The starting design was a 91-residue minibinder directed against the endoribonuclease YbeY from Alphaproteobacteria. It sat with its first helix against a helical face of the target and its first strand paired with an exposed strand edge. All structures and effects described here came from a structure prediction model and may not reflect real binding.

Target sequence: MSRVVLQIADPRWDDPQLTGLAQACAARAIRGHGSERANLRLTSDAEMQRLNRCWRDIDQPTNVLSFPQEDTVSPNEAGPELGDVAIGFETTEREARERGLPLSHHLAHLAVHGMLHLVGFRHDTDPSAKCMEDTERLMLADFGIGDPYLETGAGRK

Starting design: MSGIEFAQLLGVAMKFAKKKKEEVFDPNAEVEYVVDFDDEKRSAAIELVGGDKRIRIEASLDENDDIVVDIYRIDENGNLEHIERKEKGEL

Predicted structure:
């Protein structure tokens, strides 16, 4: 069974319609990947900045961070958890506004993106980036969410 | 079950999960929301887990594609005790 543990660390995220969609997308993204439990933490830019500084040595907020569970026991042993995804409210809301997207759709995309990193997707090469982006498009389309990689807002005043 | 149906069910379950968290758990308690789903049964659930308390809110589609919510308490042995059922006019 795919299980996503939701942590609401900033009350601005406390909207069942918003968080339900993101959790559903996240749960679908990790389905069938061995250890099928992941944590989704919806927080603030203040916490994202601290996490980004701690883990990436970058003292700025960012929209999403993924923390895969280190599996040092055995290559063929699935751990109990895939890891953690953290998403910051202020940056996510600003990006959604700038792109003319519903906050819920942008959040769902970031959640899927973060979860795909937990299951081993990378985008550091052109082929791997295309593979990950195609996977995101297919998953989000199943939820009625448009392609996040289209030039949304192009030509808008 | 489609992603749209899953998200719809989970949104309804989260609505009742928020209410039950406020009703049942101490405001200072650490409570986790654990998502579960079953495509064959066309159901999605939230389990609230905190301290020695576990509440399961399960939303499902009936034969008419209407949403039904069932709320359970899970005891220390993992047994489900049905508490409430919410139907179409109560959602």
């Amino acid at each position: 069974m795919s299980r996503v543990v939701l942590q609401i660390a900033d009350p601005r995220w406390d909207d069942p319609q918003l968080t339900g969609l993101a959790q559903a997308c996240a749960a679908r993204a990790i389905r069938g990947h061995g250890s099928e439990r992941a944590n989704l933490r919806l927080t603030s830019d203040a916490e994202m900045q601290r996490l980004n500084r701690c883990w990436r040595d970058i003292d700025q907020p960012t929209n999403v961070l993924s923390f895969p569970q280190e599996d040092t026991v055995s290559p063929n042993e699935a751990g109990p958890e895939l890891g953690d995804v953290a998403i910051g409210f202020e940056t996510t809301e600003r990006e959604a506004r700038e792109r003319g997207l519903p906050l819920s759709h942008h959040l769902a995309h970031l959640a899927v993106h973060g979860m795909l990193h937990l299951v081993g997707f990378r985008h550091d090469t052109d082929p791997s980036a295309k593979c990950m982006e195609d996977t995101e498009r297919l998953m989000l389309a199943d939820f009625g969410i448009g392609d996040p990689y289209l030039e949304t807002g192009a030509g808008r005043k | 079950m489609s992603g749209i149906e899953f998200a719809q069910l989970l949104g309804v379950a989260m609505k009742f999960a928020k209410k039950k968290k406020e009703e049942v758990f101490d405001p200072n308690a650490e409570v986790e929301y654990v998502v579960d789903f079953d495509d064959e049964k066309r159901s999605a659930a939230i389990e609230l887990v905190g301290g020695d308390k576990r509440i399961r809110i399960e939303a499902s589609l009936d034969e008419n594609d209407d949403i039904v919510v069932d709320i359970y308490r899970i005891d220390e042995n993992g047994n489900l005790e049905h508490i409430e059922r919410k139907e179409k006019g109560e959602l």

Along the binder's helix, Gly3 and Ile4 hydrogen-bonded to target Asp142, while Phe6, Ala7 and Leu10 covered a patch formed by target Gly20, Gln23, Ala24, Ala27 and Phe143. On the strand, binder Tyr33 and Val35 made backbone hydrogen bonds to target Leu6 and Val4. Each candidate was built on, and compared with, the best design so far, termed the incumbent.

## Candidate 1

I would call Asp36Glu a predicted loss for binding. The binder's Asp36, on the first strand, had rested against target Met1. With the longer glutamate, no reliable pose emerged, so the contacts offered no explanation.

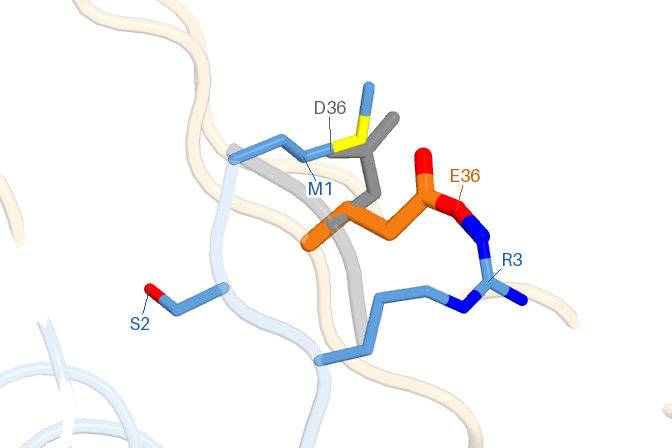
Asp36Glu near target Met1, Ser2 and Arg3, with the old side chain in gray, the new in orange and target residues in blue. Dashes in these pictures mark polar contacts in a single prediction; some don't hold up in repeat predictions, and the text doesn't count them.

## Candidate 2

The bottom line on Leu10Ala was much improved predicted binding. Leucine had reached from the binder's helix to target Gly20, Gln23 and Ala24, whereas alanine touched only Gly20. Elsewhere, binder Glu32 gained a hydrogen bond to target Gln7, and binder Val35 settled against target Val4. The smaller side chain probably let the two proteins seat more closely. This candidate became the incumbent.

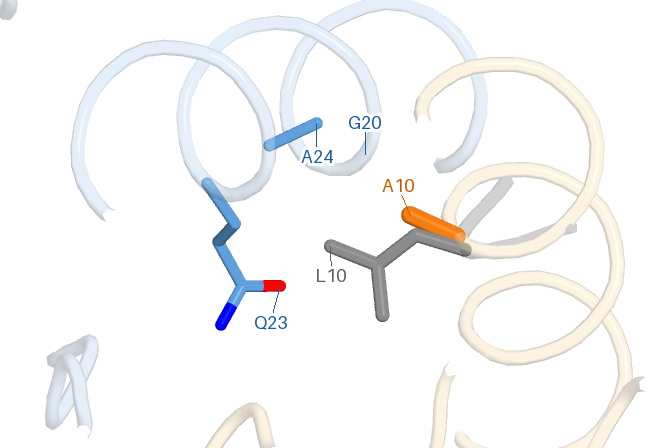
Leu10Ala opposite target Gly20, Gln23 and Ala24.

## Candidate 3

Asp36Glu, now on the Ala10 background, appeared inconsequential for predicted binding. Aspartate had only grazed target Met1; glutamate lay against it and formed a salt bridge with target Arg3. That ion pair brought no evident benefit, and the substitution was not kept.

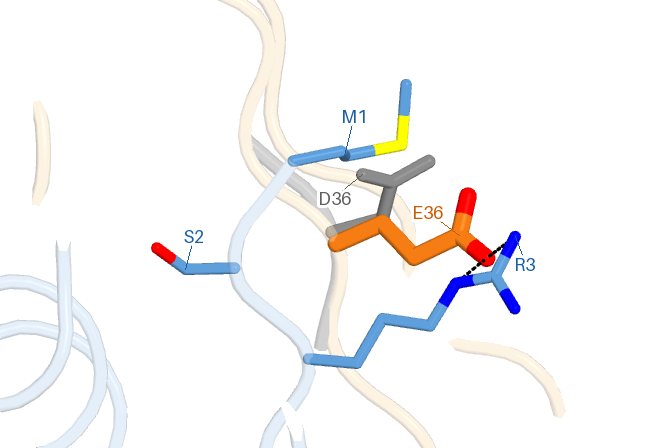
Asp36Glu beside target Met1, Ser2 and Arg3.

## Candidate 4

Predicted affinity for Ala10Asp + Gly11Lys was severely compromised. On the binder's helix, Asp10 only skimmed target Gly20, Gln23 and Ala24, while Lys11 hydrogen-bonded to target Gln17. The binder's strand lost its hydrogen bonds to target Gln7 and Gln23 and its contact with Ile8. A charge facing the uncharged patch may have been costly, but the two substitutions could not be separated.

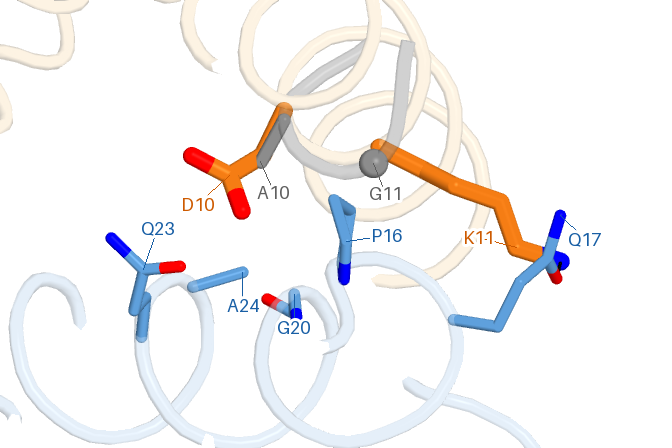
Ala10Asp + Gly11Lys with target Pro16, Gln17, Gly20, Gln23 and Ala24.

## Candidate 5

I would count Tyr33Asn a heavy loss for modelled binding. Asparagine preserved the strand pairing with target Leu6 and hydrogen-bonded to Gln23, but lost tyrosine's contact with Ile8. New salt bridges elsewhere, to target Asp14 and Arg37, did not compensate. The aromatic ring probably supplied nonpolar cover that a short amide could not.

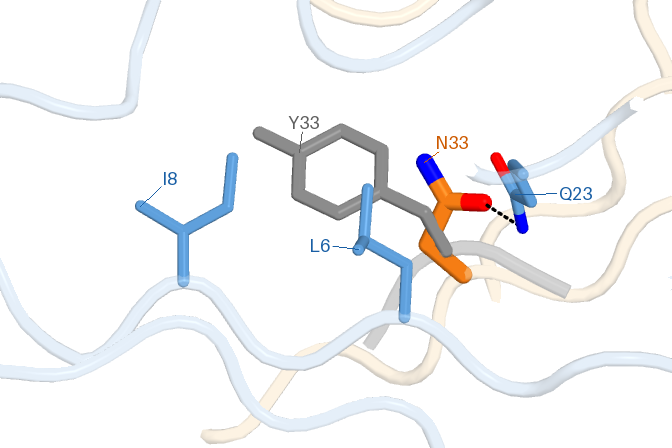
Tyr33Asn against target Leu6, Ile8 and Gln23.

## Candidate 6

For Asp36Glu + Glu47Asp, the net result was improved predicted binding, and the pair entered the incumbent. Binder Glu36 again formed a salt bridge with target Arg3. On the binder's second strand, Glu47 had brushed that arginine, whereas Asp47 made no lasting target contact. Since Asp36Glu alone had been neutral on this background, the gain seemed to need Asp47, alone or in combination. Shortening it may have eased crowding of acidic groups near Arg3.

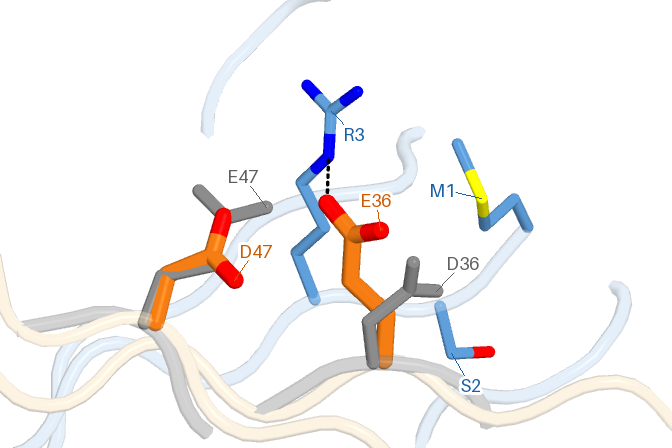
Asp36Glu + Glu47Asp near target Met1, Ser2 and Arg3.

## Candidate 7

Glu36Lys appeared highly detrimental to predicted binding. Lysine still lay against target Arg3, but the salt bridge and the contact with target Met1 were gone. Placing a positive charge beside the arginine probably turned attraction into repulsion.

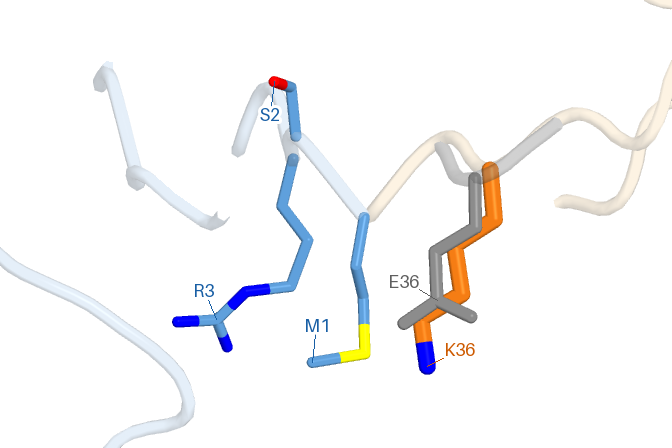
Glu36Lys beside target Met1, Ser2 and Arg3.

## Candidate 8

Computed affinity for Lys18Ala + Phe37Tyr was compromised. On the binder's helix, Ala18 gave up lysine's contacts with target Asp14 and Pro16, including a hydrogen bond to the Asp14 backbone. On the strand, Tyr37 lost touch with target Ala27 but hydrogen-bonded to Ser2, Arg28 and Arg31. Despite those new bonds the pair fell short, and neither substitution could be blamed individually.

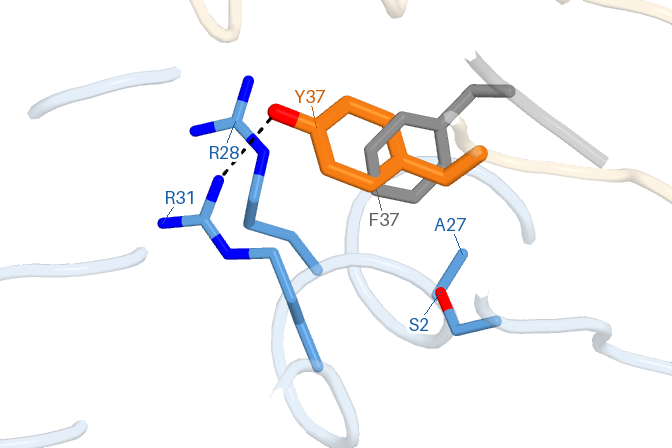
Phe37Tyr among target Ser2, Ala27, Arg28 and Arg31.

## Candidate 9

I would judge Lys18Arg a loss for expected binding. Arginine remained against target Asp14 and Pro16, but exchanged the hydrogen bond to the Asp14 backbone for a salt bridge. That bond had also been missing with Ala18, suggesting that lysine's particular fit mattered more than charge alone.

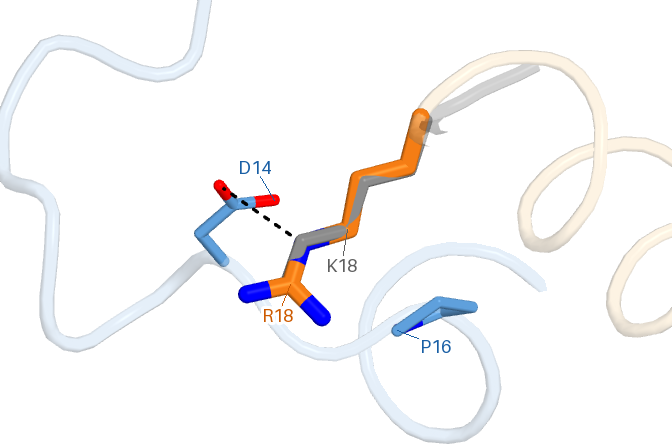
Lys18Arg beside target Asp14 and Pro16.

## Candidate 10

On balance, Glu32Lys left predicted binding about the same, and it was not adopted. Lysine kept this strand position's contact with target Val5 and lay against Gln7 without glutamate's hydrogen bond. Tolerance of a charge reversal suggested that neither the charge nor that bond was essential.

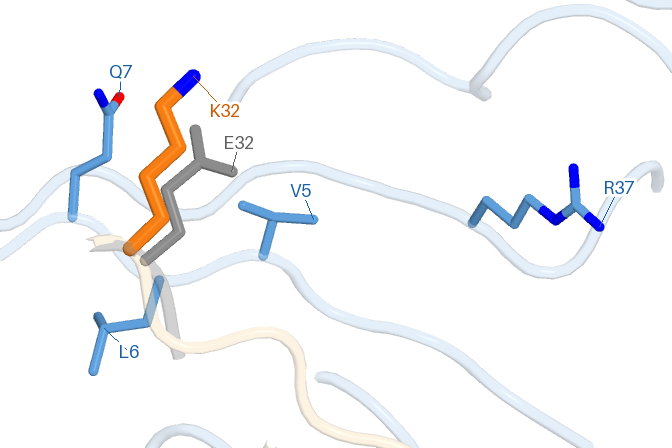
Glu32Lys with target Val5, Leu6, Gln7 and Arg37.

## Candidate 11

Ala10Glu appeared strongly detrimental to modelled binding. Alanine had fitted against target Gly20, but with glutamate the binder could not be placed with confidence. A longer, charged side chain was probably hard to accommodate where the helices approached so closely.

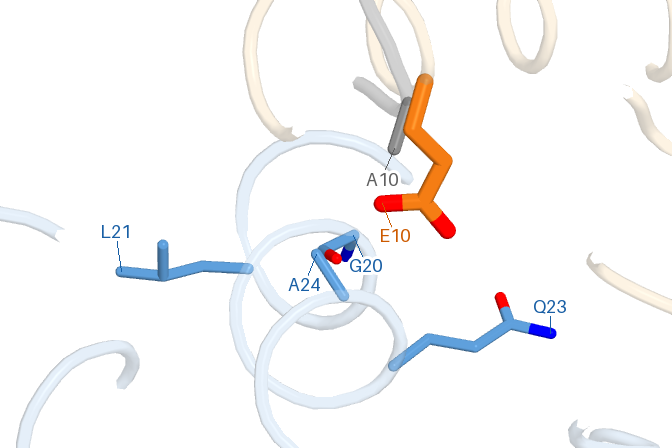
Ala10Glu opposite target Gly20, Leu21, Gln23 and Ala24.

## Candidate 12

Predicted affinity for Tyr33Gly was greatly reduced. Tyrosine had covered target Leu6 and Ile8, whereas the glycine variant yielded no dependable pose. As with asparagine, loss of the ring was a likely cause, and glycine's flexibility may also have loosened the binder's strand.

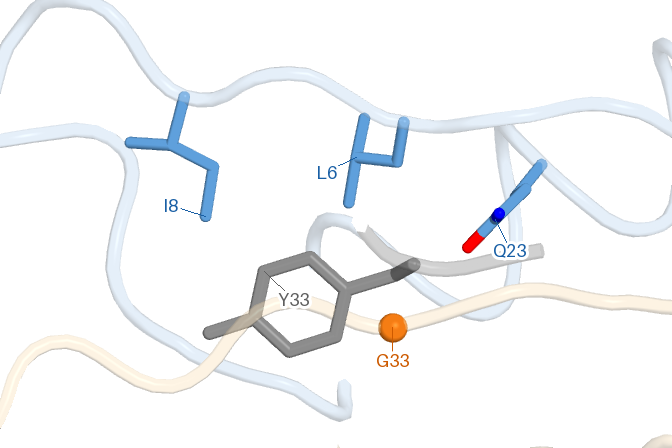
Tyr33Gly near target Leu6, Ile8 and Gln23.

## Candidate 13

I would call Met1Leu neutral for predicted binding. The binder's first residue had hydrogen-bonded through its backbone to target Arg28, which leucine only grazed. This terminal contact seemed dispensable, and the incumbent stood.

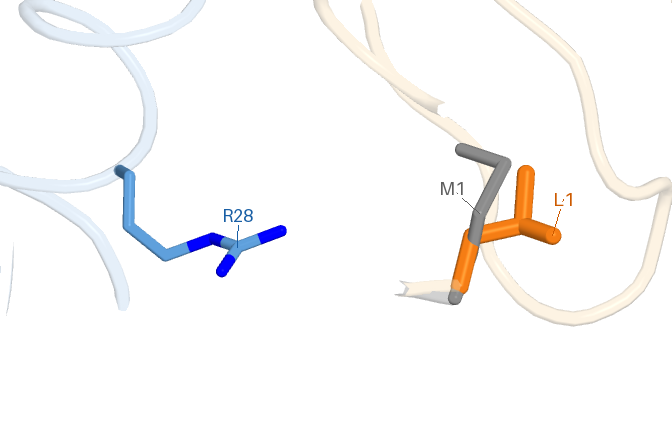
Met1Leu beside target Arg28.

## Candidate 14

The verdict on Lys15Pro + Phe37Trp was far poorer predicted binding. Binder Lys15 had touched target Pro16, and binder Phe37 had rested on target Ala27, Arg28 and Arg31; the variant had no credible pose. Proline could have disrupted the helix, or tryptophan overfilled its site, and the result did not distinguish them.

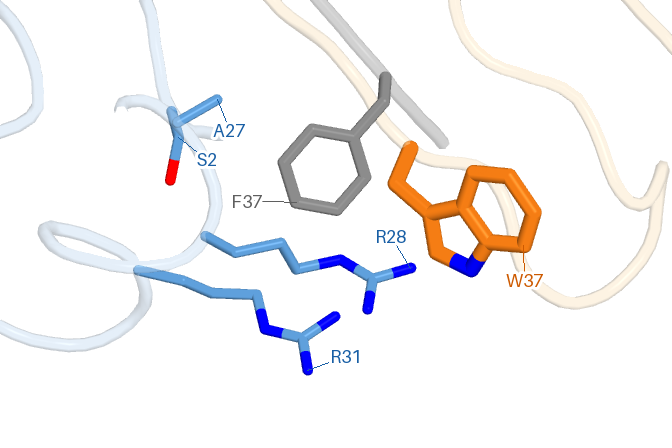
Phe37Trp, with the variant laid onto the earlier design's pose, among target Ser2, Ala27, Arg28 and Arg31.

## Candidate 15

Ala10Ser appeared very damaging to computed binding. Serine lost the contact with target Gly20 and merely brushed Ala24, while the binder's strand lost contacts with target Val4 and Arg31. Together with the leucine and acidic variants, this implied that the position needed to be both small and nonpolar.

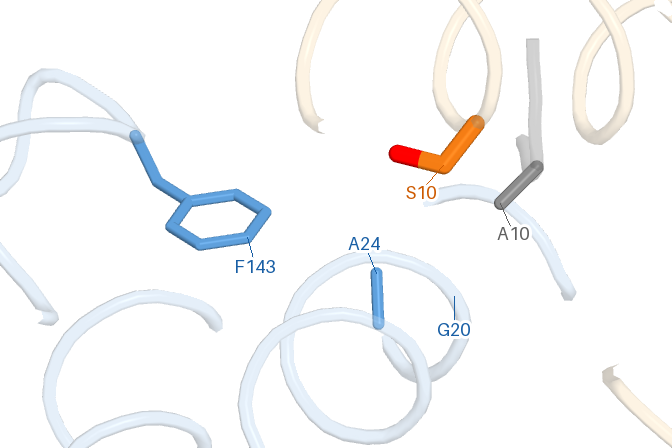
Ala10Ser near target Gly20, Ala24 and Phe143.

## Candidate 16

Predicted affinity for Phe6Glu was greatly improved, and the substitution was retained. Phenylalanine had lain against target Ala24; glutamate instead formed salt bridges with target Arg28 and Arg31. Binder Phe37 shifted from Arg31 to Ala24, and binder Ala7 and Met14 gained contacts with target Leu21 and Gln23, respectively. Backbone hydrogen bonds from binder Met1 and Tyr33 to target Arg28 and Gln23 were lost. The acid probably complemented the arginines while Phe37 took over the nonpolar surface.

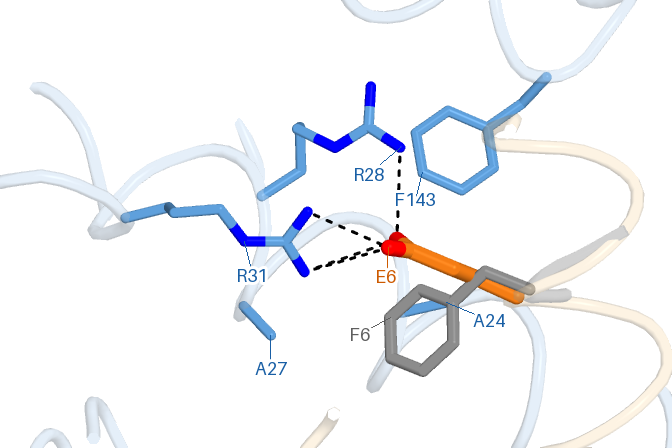
Phe6Glu with target Ala24, Ala27, Arg28, Arg31 and Phe143.

## The final design and the target's preferences

The best design carried Phe6Glu + Leu10Ala + Asp36Glu + Glu47Asp. Its interface was modelled with confidence, and its predicted binding was far better than that of the start.

Final design: MSGIEEAQLAGVAMKFAKKKKEEVFDPNAEVEYVVEFDDEKRSAAIDLVGGDKRIRIEASLDENDDIVVDIYRIDENGNLEHIERKEKGEL

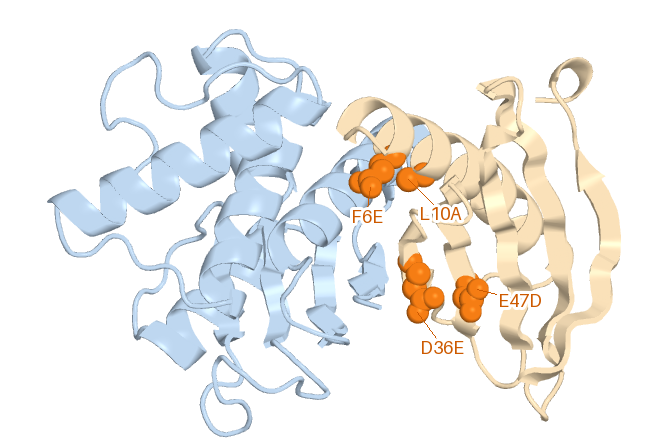
The final complex, with the target in pale blue, the binder in pale orange and side chains differing from the start as orange spheres.

On the binder's helix, the predictions favored glutamate at position 6 facing target Arg28 and Arg31, alanine at 10 against target Gly20, and lysine at 18 beside target Asp14. On its strands, they favored tyrosine at 33 over target Leu6 and Ile8, and glutamate at 36 near target Arg3 when accompanied by aspartate at 47. Binder Phe37 covered target Ala24 and Ala27, although it was never varied alone. Backbone bonds to target Val4, Leu6 and Asp142 held the arrangement, while binder positions 1 and 32 tolerated the substitutions tried.

The predictions disfavored bulk, polarity or charge at binder position 10, loss of the ring at 33, a positive charge at 36 and arginine at 18. Overall, they favored a close nonpolar fit between the helices, an intact strand pairing and acidic side chains placed to meet the target's arginines.